# Editing a nanobody against ribosomal protein eL30

The target was large ribosomal subunit protein eL30 from Nitrososphaerota.

Target sequence: MNIRKELEVISRTGKVTLGFRQSYLSLLNGKSKLVLLAKNCPSNIEKRIYMASKMVGVPIIKTELSSNEIGYILGKPFRVSTLTVLDPGSSNILEEVAPEVE

Starting nanobody, numbered sequentially along the chain: QVQLVESGGGLVQAGGSLRLSCAASGSILSDNRMGWYRQAPGKQRELVAAINSYGVTTYADSVKGRFTISRDNAKNTVYLQMNSLKPGDTAVYYCNLNNFGNFQSYWYWGQGTQVTVSS

Co-folded model of the target and the binder:
Amino acid sequence: MNIRKELEVISRTGKVTLGFRQSYLSLLNGKSKLVLLAKNCPSNIEKRIYMASKMVGVPIIKTELSSNEIGYILGKPFRVSTLTVLDPGSSNILEEVAPEVE
Amino acid sequence: QVQLVESGGGLVQAGGSLRLSCAASGSILSDNRMGWYRQAPGKQRELVAAINSYGVTTYADSVKGRFTISRDNAKNTVYLQMNSLKPGDTAVYYCNLNNFGNFQSYWYWGQGTQVTVSS
């Protein structure tokens, strides 16, 4: 799974929310399809977003990317610890993050 | 790991009904979401309906009012009642289970079952 590549595609062809507040609201409003966390996401934020994601049933991934790397990939001048995918656009992130049943 | 066994697909006339079932077995966590996605040729897999272990449901706009999802937590089985079927509902329907643990998700897919709606 190449999360970096999929995020680049989403940044060009899709829609995301950035940061805890907007991501949390999008989960509760039923608009989020996937949650991504930076590997260095603060633990209090991680716990809150995970509980919300679990409650509404939206998949959540803790990536290998730092918040600086995610910001860079999305072309933002700030760190991004939490984001949700509203529209994957041309990315295959929803299909590629699912494990195979063996 | 998790195994998903789907049943109930087939050929049906437009306006008809089908009921899909999916039984999950294996390492199922108490916090999970089960549901159905569908994929027509050349299209992306899309969510149809899902229900989590708390009873929260989600439906695609295209199926609201026609499809009903339910689950039997004791059997780890999810059901999709599909009424008023249209040719546009034709697709392979995949059962999905998403386990929530260790601050992330683990997804599993069934083999898929074909649903064909003819006029």
């Amino acid at each position: 799974m190449n999360i970096r590549k999929e995020l680049e595609v989403i940044s060009r062809t899709g829609k995301v929310t950035l940061g805890f507040r907007q991501s949390y609201l999008s989960l509760l409003n039923g608009k989020s399809k996937l949650v991504l966390l930076a590997k260095n996401c603060p633990s209090n934020i991680e716990k809150r977003i995970y509980m919300a994601s679990k409650m509404v049933g939206v998949p959540i991934i803790k990536t290998e990317l730092s918040s600086n790397e995610i910001g860079y990939i999305l072309g933002k001048p700030f760190r991004v610890s939490t984001l949700t995918v509203l529209d994957p656009g041309s990315s295959n992130i929803l299909e590629e993050v699912a494990p195979e049943v063996e | 790991q998790v195994q998903l066994v789907e049943s109930g697909g087939g050929l049906v006339q437009a306006g008809g009904s089908l009921r899909l079932s999916c039984a999950a077995s294996g390492s199922i966590l108490s916090d999970n979401r089960m549901g159905w996605y569908r994929q027509a040729p050349g299209k992306q897999r899309e969510l149809v309906a899902a229900i989590n272990s708390y009873g929260v449901t989600t439906y695609a706009d295209s199926v609201k009012g026609r499809f009903t999802i339910s689950r039997d937590n004791a059997k780890n089985t999810v059901y999709l009642q599909m009424n008023s079927l249209k040719p546009g509902d034709t697709a392979v329907y995949y059962c999905n289970l998403n386990n929530f643990g260790n601050f992330q998700s683990y997804w599993y897919w069934g083999q898929g079952t074909q649903v064909t709606v003819s006029s």

Every structure and binding outcome here was computed, and none was measured.

## Y54F + F103Y

Carrying Y54F + F103Y, the nanobody was predicted to attach more firmly. In CDR2, F54 lost a hydroxyl but still rested against target M55, a good hydrophobic partner. In CDR3, Y103 gained a hydroxyl and stayed against the target's helical E46, K47 and Y50. Unchanged contacts left the gain unexplained. This mutant became the working design.

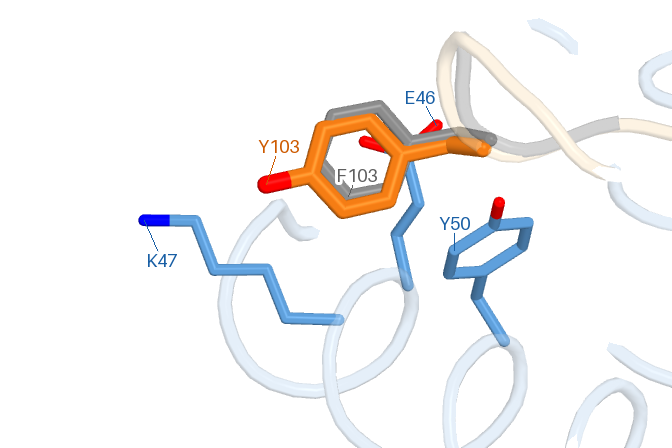
F103Y beside target E46, K47 and Y50, with the old side chain gray, the new one orange and target residues blue. In every panel, a dashed line is a polar contact in that particular model; the text follows the consensus of the predictions, so the two can differ.

## Y103R + Y108F

The Y103R + Y108F mutant was a looser predicted binder than the working design. R103 kept the tyrosine's partners but put a positive charge near target K47, a possible source of repulsion. CDR3 position 108 merely shifted from grazing target V101 to grazing P99. Binder Q104 gained a hydrogen bond to the target's K62 backbone, but the edits were dropped.

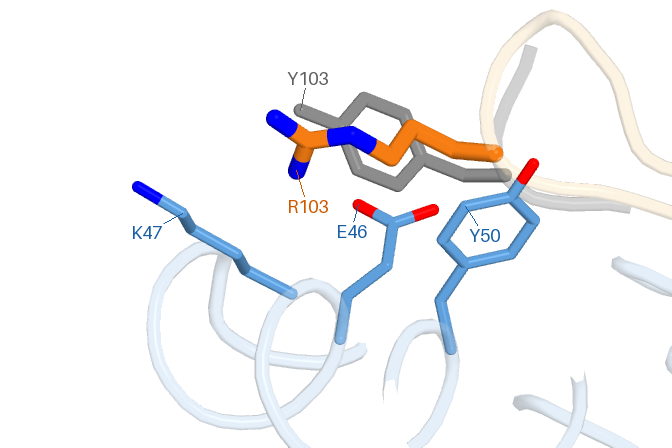
Y103R with target E46, K47 and Y50.

## Y103L + Y106I

Y103L + Y106I appeared highly detrimental to predicted binding. Both edits replaced CDR3 rings with branched aliphatic side chains. Y103 had lain against the target helix, while Y106 only brushed target P99 and E100. Losing either flat surface may have mattered, but no reliable pose emerged to show new contacts.

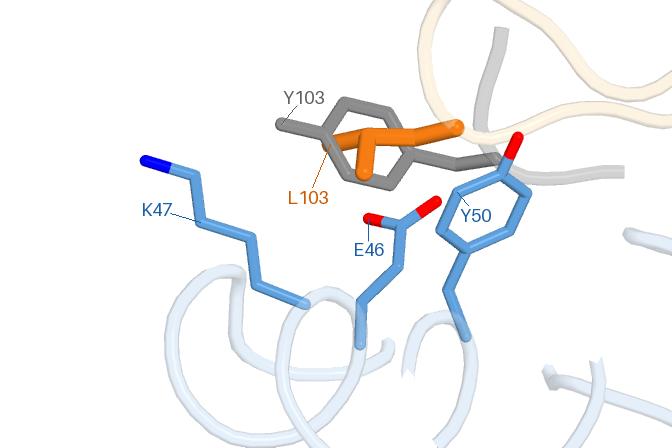
Y103L with target E46, K47 and Y50.

## V56L + S105Y

Binding-wise, V56L + S105Y was predicted to be severely impaired, with no dependable pose. Binder V56, in CDR2, had only skimmed target M55. S105, in CDR3, sat against target P59 and I60, hydrogen bonding to the I60 backbone through both its own backbone and its hydroxyl. A tyrosine may have been too bulky for so close an approach.

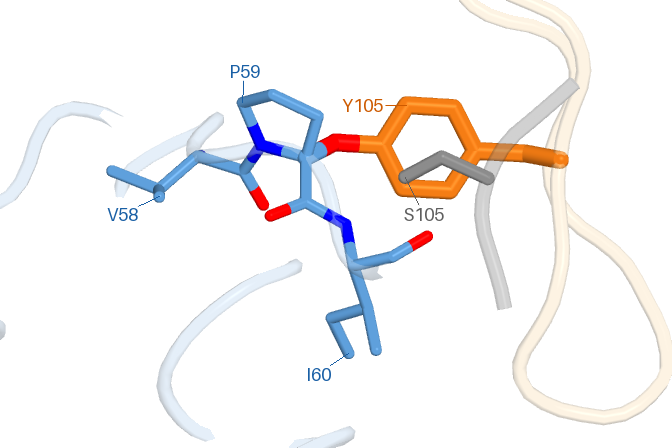
S105Y with target V58, P59 and I60.

## S105D + Y106T

Once S105D + Y106T was made, the modelled interaction was badly undermined and the pose became uncertain. Aspartate cannot donate a hydrogen bond as serine does, and its charge would plausibly sit poorly by the target's I60 backbone. Threonine also removed the binder's ring near target P99 and E100, so the blame could not be divided.

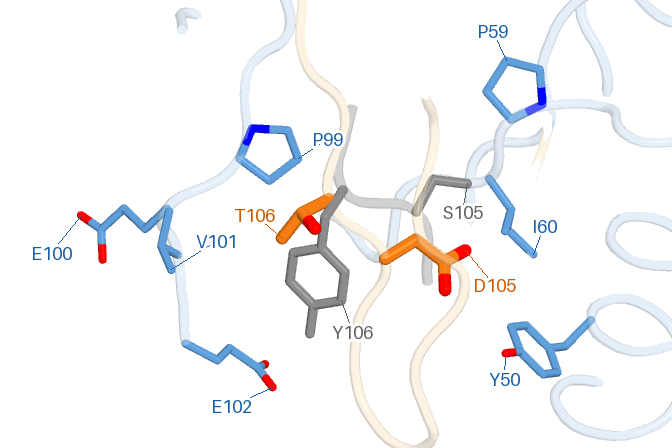
S105D + Y106T overlaid on the earlier pose, near target P59, I60, P99 and E100.

## D31Y + N52F + Q104T

With D31Y + N52F + Q104T, the nanobody was expected to attach far less firmly. D31, in CDR1, had formed a salt bridge with target K54, and N52, in CDR2, a hydrogen bond to the target's M55 backbone. The aromatic replacements could reproduce neither. Binder Q104 had only light contacts to lose. The mutant could not be placed with confidence.

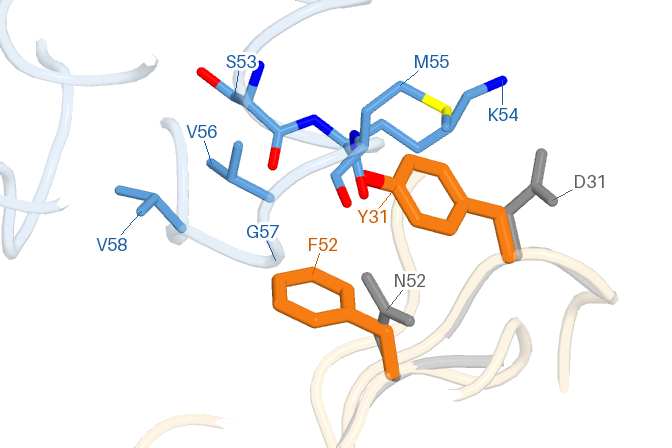
N52F and D31Y overlaid on the earlier pose, near target K54 and M55.

## D31Q + R33L

D31Q + R33L gave a much looser predicted binder, without a trustworthy pose. Both edits neutralized CDR1 charges. Glutamine could not form a salt bridge with target K54, and leucine could not supply R33's hydrogen bond to the target's G57 backbone. Either loss might have loosened this loop's hold.

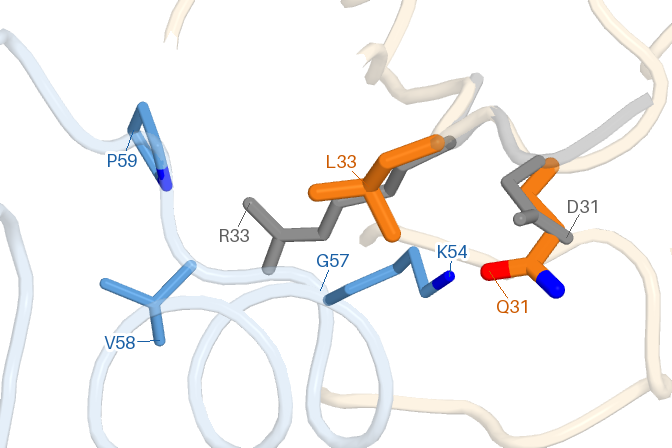
R33L + D31Q overlaid on the earlier pose, near target K54 and G57.

## F100S + N102Y

F100S + N102Y appeared very damaging to computed binding, and no convincing pose was found. Binder F100, in CDR3, had nestled among target Y50, K54, G57, V58 and I60, whereas N102 only grazed Y50. Serine would leave much of that largely nonpolar site empty, making it the likelier culprit.

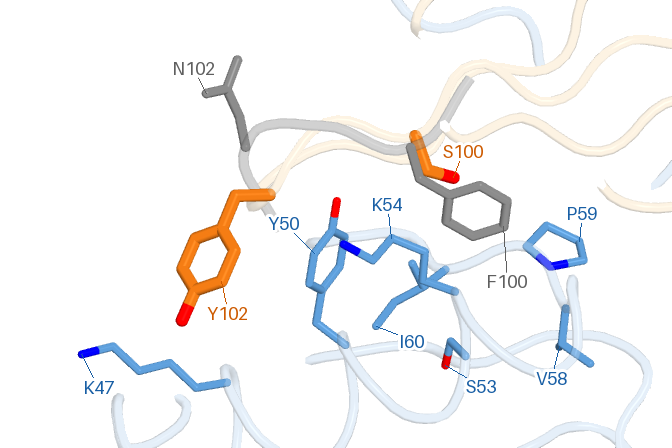
F100S + N102Y overlaid on the earlier pose, near target Y50, K54, V58 and I60.

## N102T + Y106S

Predicted binding was heavily impaired in N102T + Y106S, which also lacked a reliable pose. Binder N102 had lightly touched target Y50, and Y106 target P99 and E100. Such faint contacts did not explain the loss, though the edits might have altered the shape of CDR3.

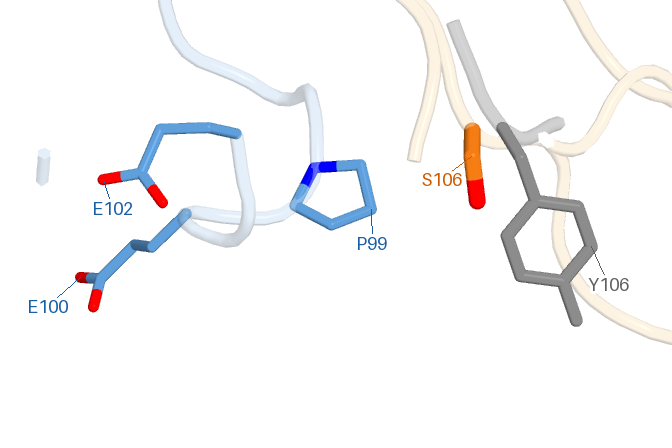
Y106S with target P99, E100 and E102.

## N98R + Y103Q

Once N98R + Y103Q was made, the predicted interaction weakened sharply, leaving no credible pose. Binder N98, in CDR3, had rested on target P59, which offers nothing to balance an arginine's charge. Q103 meanwhile gave up the ring that covered target E46, K47 and Y50.

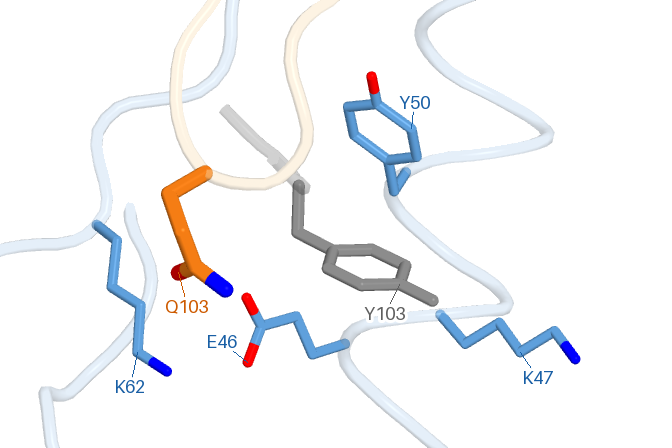
Y103Q with target E46, K47, Y50 and K62.

## G101L + Y106A

Carrying G101L + Y106A, the nanobody was predicted to hold on less firmly. In CDR3, L101 kept glycine's backbone hydrogen bond to target Y50 and reached target V101, while A106 settled against target E100 and V101. Binder F100 gained contact with target P59 but lost its own backbone hydrogen bond to Y50. The added packing may not have repaid the missing bond and ring.

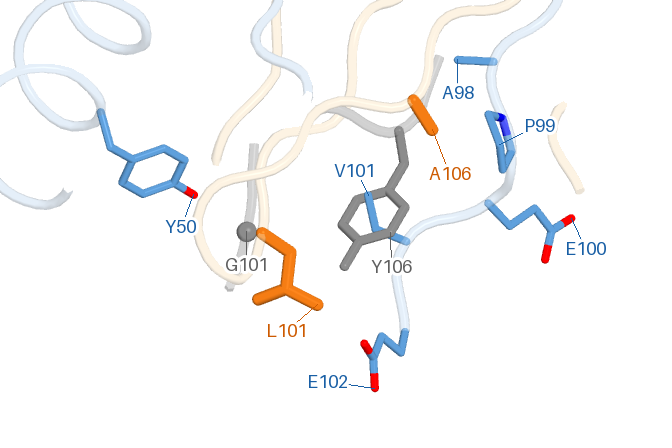
Y106A and G101L with target Y50, P99, E100 and V101.

## S105E + W107Y

S105E + W107Y produced a far looser binder in the modelling, with no settled pose. Glutamate brought length and charge to the spot where serine bonded to target I60. W107, in CDR3, had lain against target P59, I61 and V97 and hydrogen bonded to the V97 backbone, an arrangement tyrosine might not reproduce.

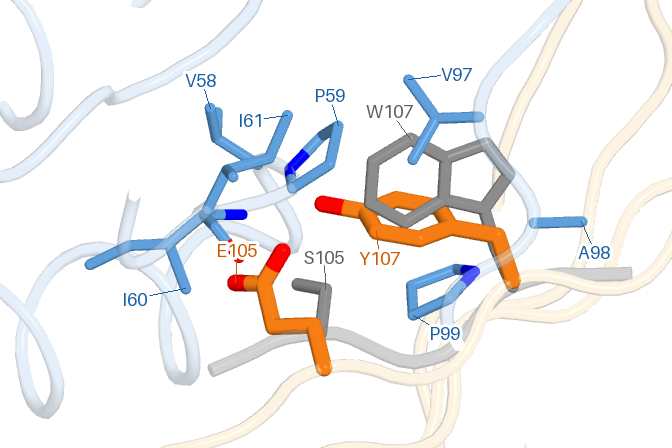
W107Y and S105E overlaid on the earlier pose, near target P59, I60, I61 and V97.

## N98K + Q104Y + W107N

N98K + Q104Y + W107N appeared strongly detrimental to predicted binding. Like arginine earlier, K98 would bring a charge up to the target's nonpolar P59. Y104 enlarged a residue that had just skimmed target Y50, I60 and K62, and N107 removed the tryptophan's broad surface. Without a reliable pose, the cause stayed open.

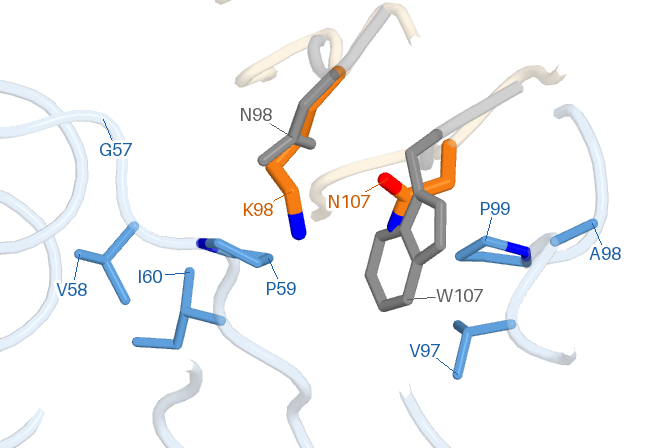
W107N and N98K overlaid on the earlier pose, near target P59, I60 and V97.

## F54G + F100D + W107L

Binding-wise, F54G + F100D + W107L was computed to be greatly impaired and could not be placed reliably. The binder lost rings against target M55, beside Y50 and by V97. D100 looked especially unsuitable, since it would bury a negative charge near target V58 and I60.

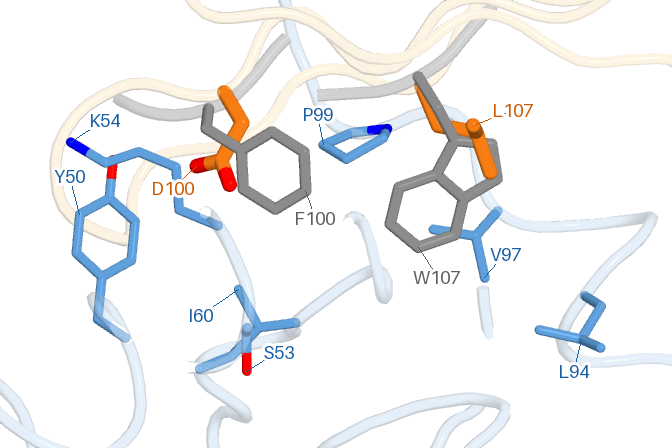
W107L and F100D overlaid on the earlier pose, near target Y50, K54, I60 and V97.

## L29S + N98L + W107S

Once L29S + N98L + W107S was made, the predicted interaction was strengthened. CDR1 position 29 had no lasting target contact before or after. L98 kept asparagine's contact with target P59, perhaps suiting that nonpolar ring better. S107 only brushed target V97, giving up tryptophan's packing and hydrogen bond.

Binder F100 also lost its backbone hydrogen bond to target Y50, S105 its packing against P59, and framework R45 its contact with target E95. These losses did not explain the gain, but they showed that W107 was dispensable in this combination. The mutant became the working design.

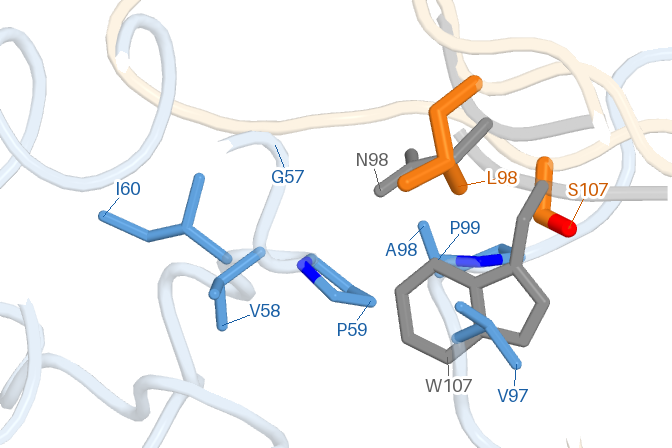
W107S and N98L with target P59, I60 and V97.

## F100Y + G101R

Carrying F100Y + G101R, the nanobody was predicted to attach far more firmly. Y100 stayed against target Y50, K54 and I60, traded contact with G57 for V58, and hydrogen bonded to the V58 backbone through its new hydroxyl. Its own backbone bond to Y50 returned. R101 kept glycine's backbone bond to Y50 and added a salt bridge with target E100.

Nearby, binder Y106 now packed against target P99 and E100, and S107 formed a backbone-to-backbone hydrogen bond with target A98. The pair seemed to fasten CDR3 across a wider surface, though neither edit was tested alone. Both were carried into the working design.

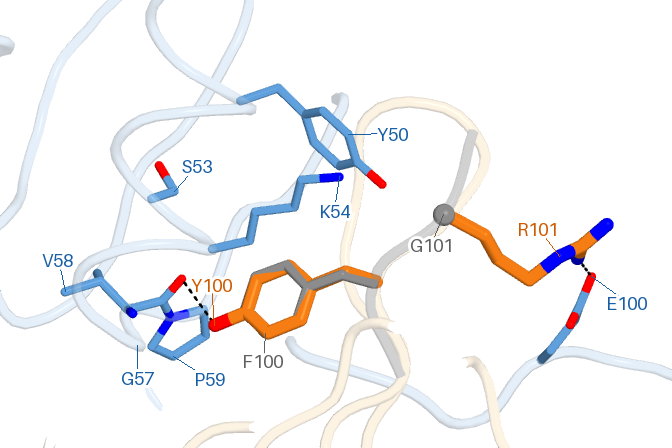
F100Y + G101R with target Y50, K54, V58 and E100.

## D31Y + F54Q + S105G

D31Y + F54Q + S105G was a much looser predicted binder than the working design. Y31 still touched target K54 but lost the salt bridge. Q54 let go of target K54 and M55, and G105 kept only the backbone-to-backbone bond with target I60. Binder N52 also lost a hydrogen bond to the target's K54 backbone. Framework Q44 gained packing and a hydrogen bond at target S90, apparently too little to compensate.

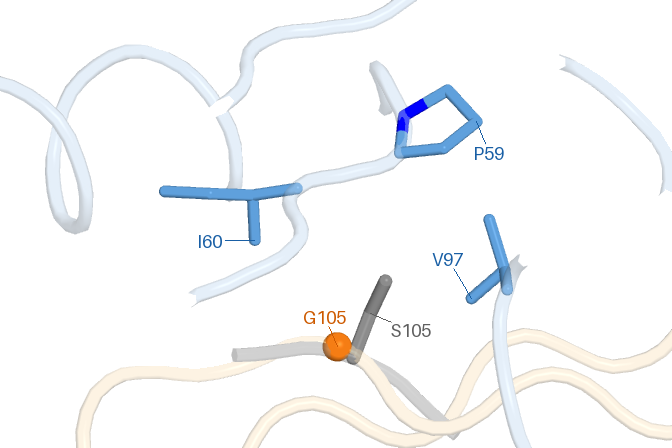
S105G with target P59, I60 and V97.

## L98F + S105K

L98F + S105K appeared very harmful to predicted binding, and the pose became unreliable. Phenylalanine may have crowded target P59 where leucine fitted. Lysine, like the other larger replacements for binder S105, probably had too little room beside the target's I60 backbone.

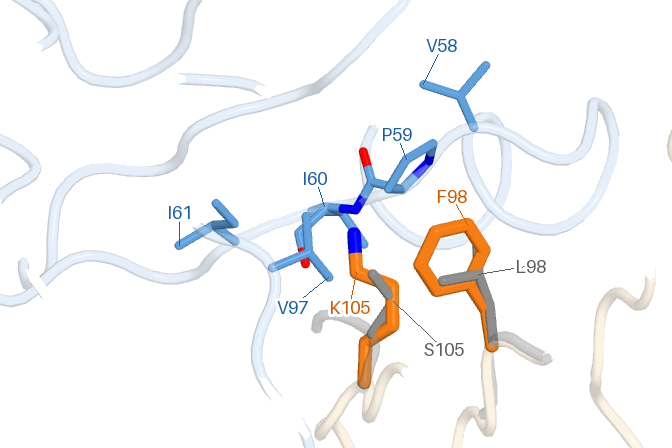
S105K and L98F overlaid on the earlier pose, near target P59 and I60.

## Y103R + Y106Q + Y108K

Predicted binding was impaired in Y103R + Y106Q + Y108K. R103 formed a salt bridge with target E46 but again sat near the like-charged K47. Y106 had packed against target P99 and E100, and Y108 had touched P99 and hydrogen bonded to the E100 backbone. Neither replacement kept a lasting contact, which probably outweighed the new bridge. The working design stood.

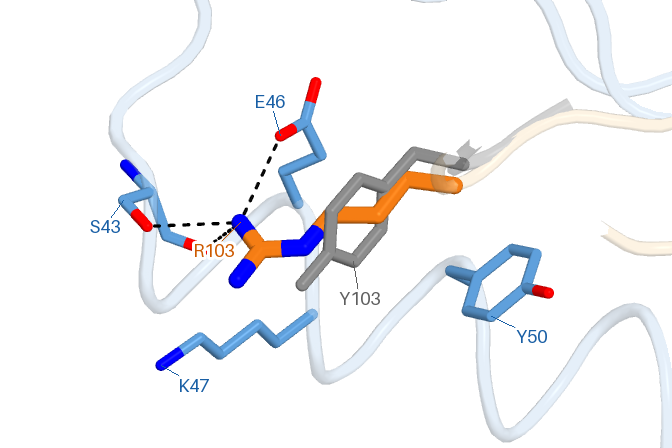
Y103R with target S43, E46, K47 and Y50.

## The final design and what eL30 wants

The best design carried L29S + Y54F + N98L + F100Y + G101R + F103Y + W107S. It was predicted to bind far better than the starting nanobody, with a confidently modelled interface.

Final sequence: QVQLVESGGGLVQAGGSLRLSCAASGSISSDNRMGWYRQAPGKQRELVAAINSFGVTTYADSVKGRFTISRDNAKNTVYLQMNSLKPGDTAVYYCNLLNYRNYQSYSYWGQGTQVTVSS

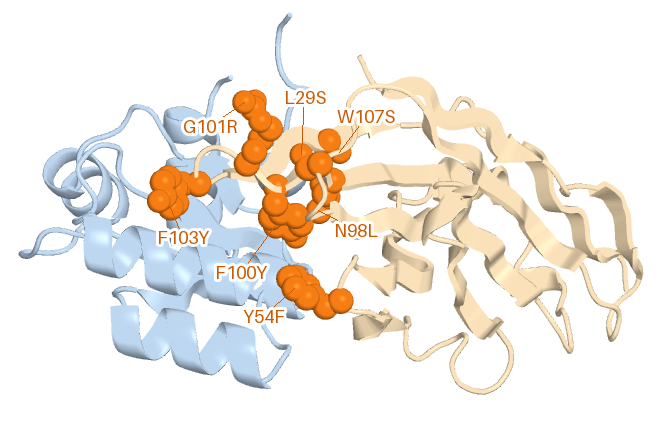
The final complex, with the target pale blue, the binder pale orange and the side chains that differ from the start as orange spheres.

Because edits always came in groups, preferences at single positions remain inferences. The predictions favored an interface carried mainly by CDR3. Tyrosine at binder position 100 filled the site among target Y50, K54, V58 and I60 while bonding to its backbone, and arginine at 101 reached target E100. They also favored tyrosine at 103 against the target helix, leucine at 98 against P59, serine at 105 beside the I60 backbone, and tyrosines at 106 and 108 along P99 and E100. Serine sufficed at 107.

Outside CDR3, the predictions favored keeping binder D31 opposite target K54, R33 and N52 for hydrogen bonds to the target backbone, and phenylalanine at 54 against M55. They disfavored mutants that replaced S105, removed the rings at 54, 100, 103 or 106, neutralized D31, or put a positive charge beside target P59 or K47.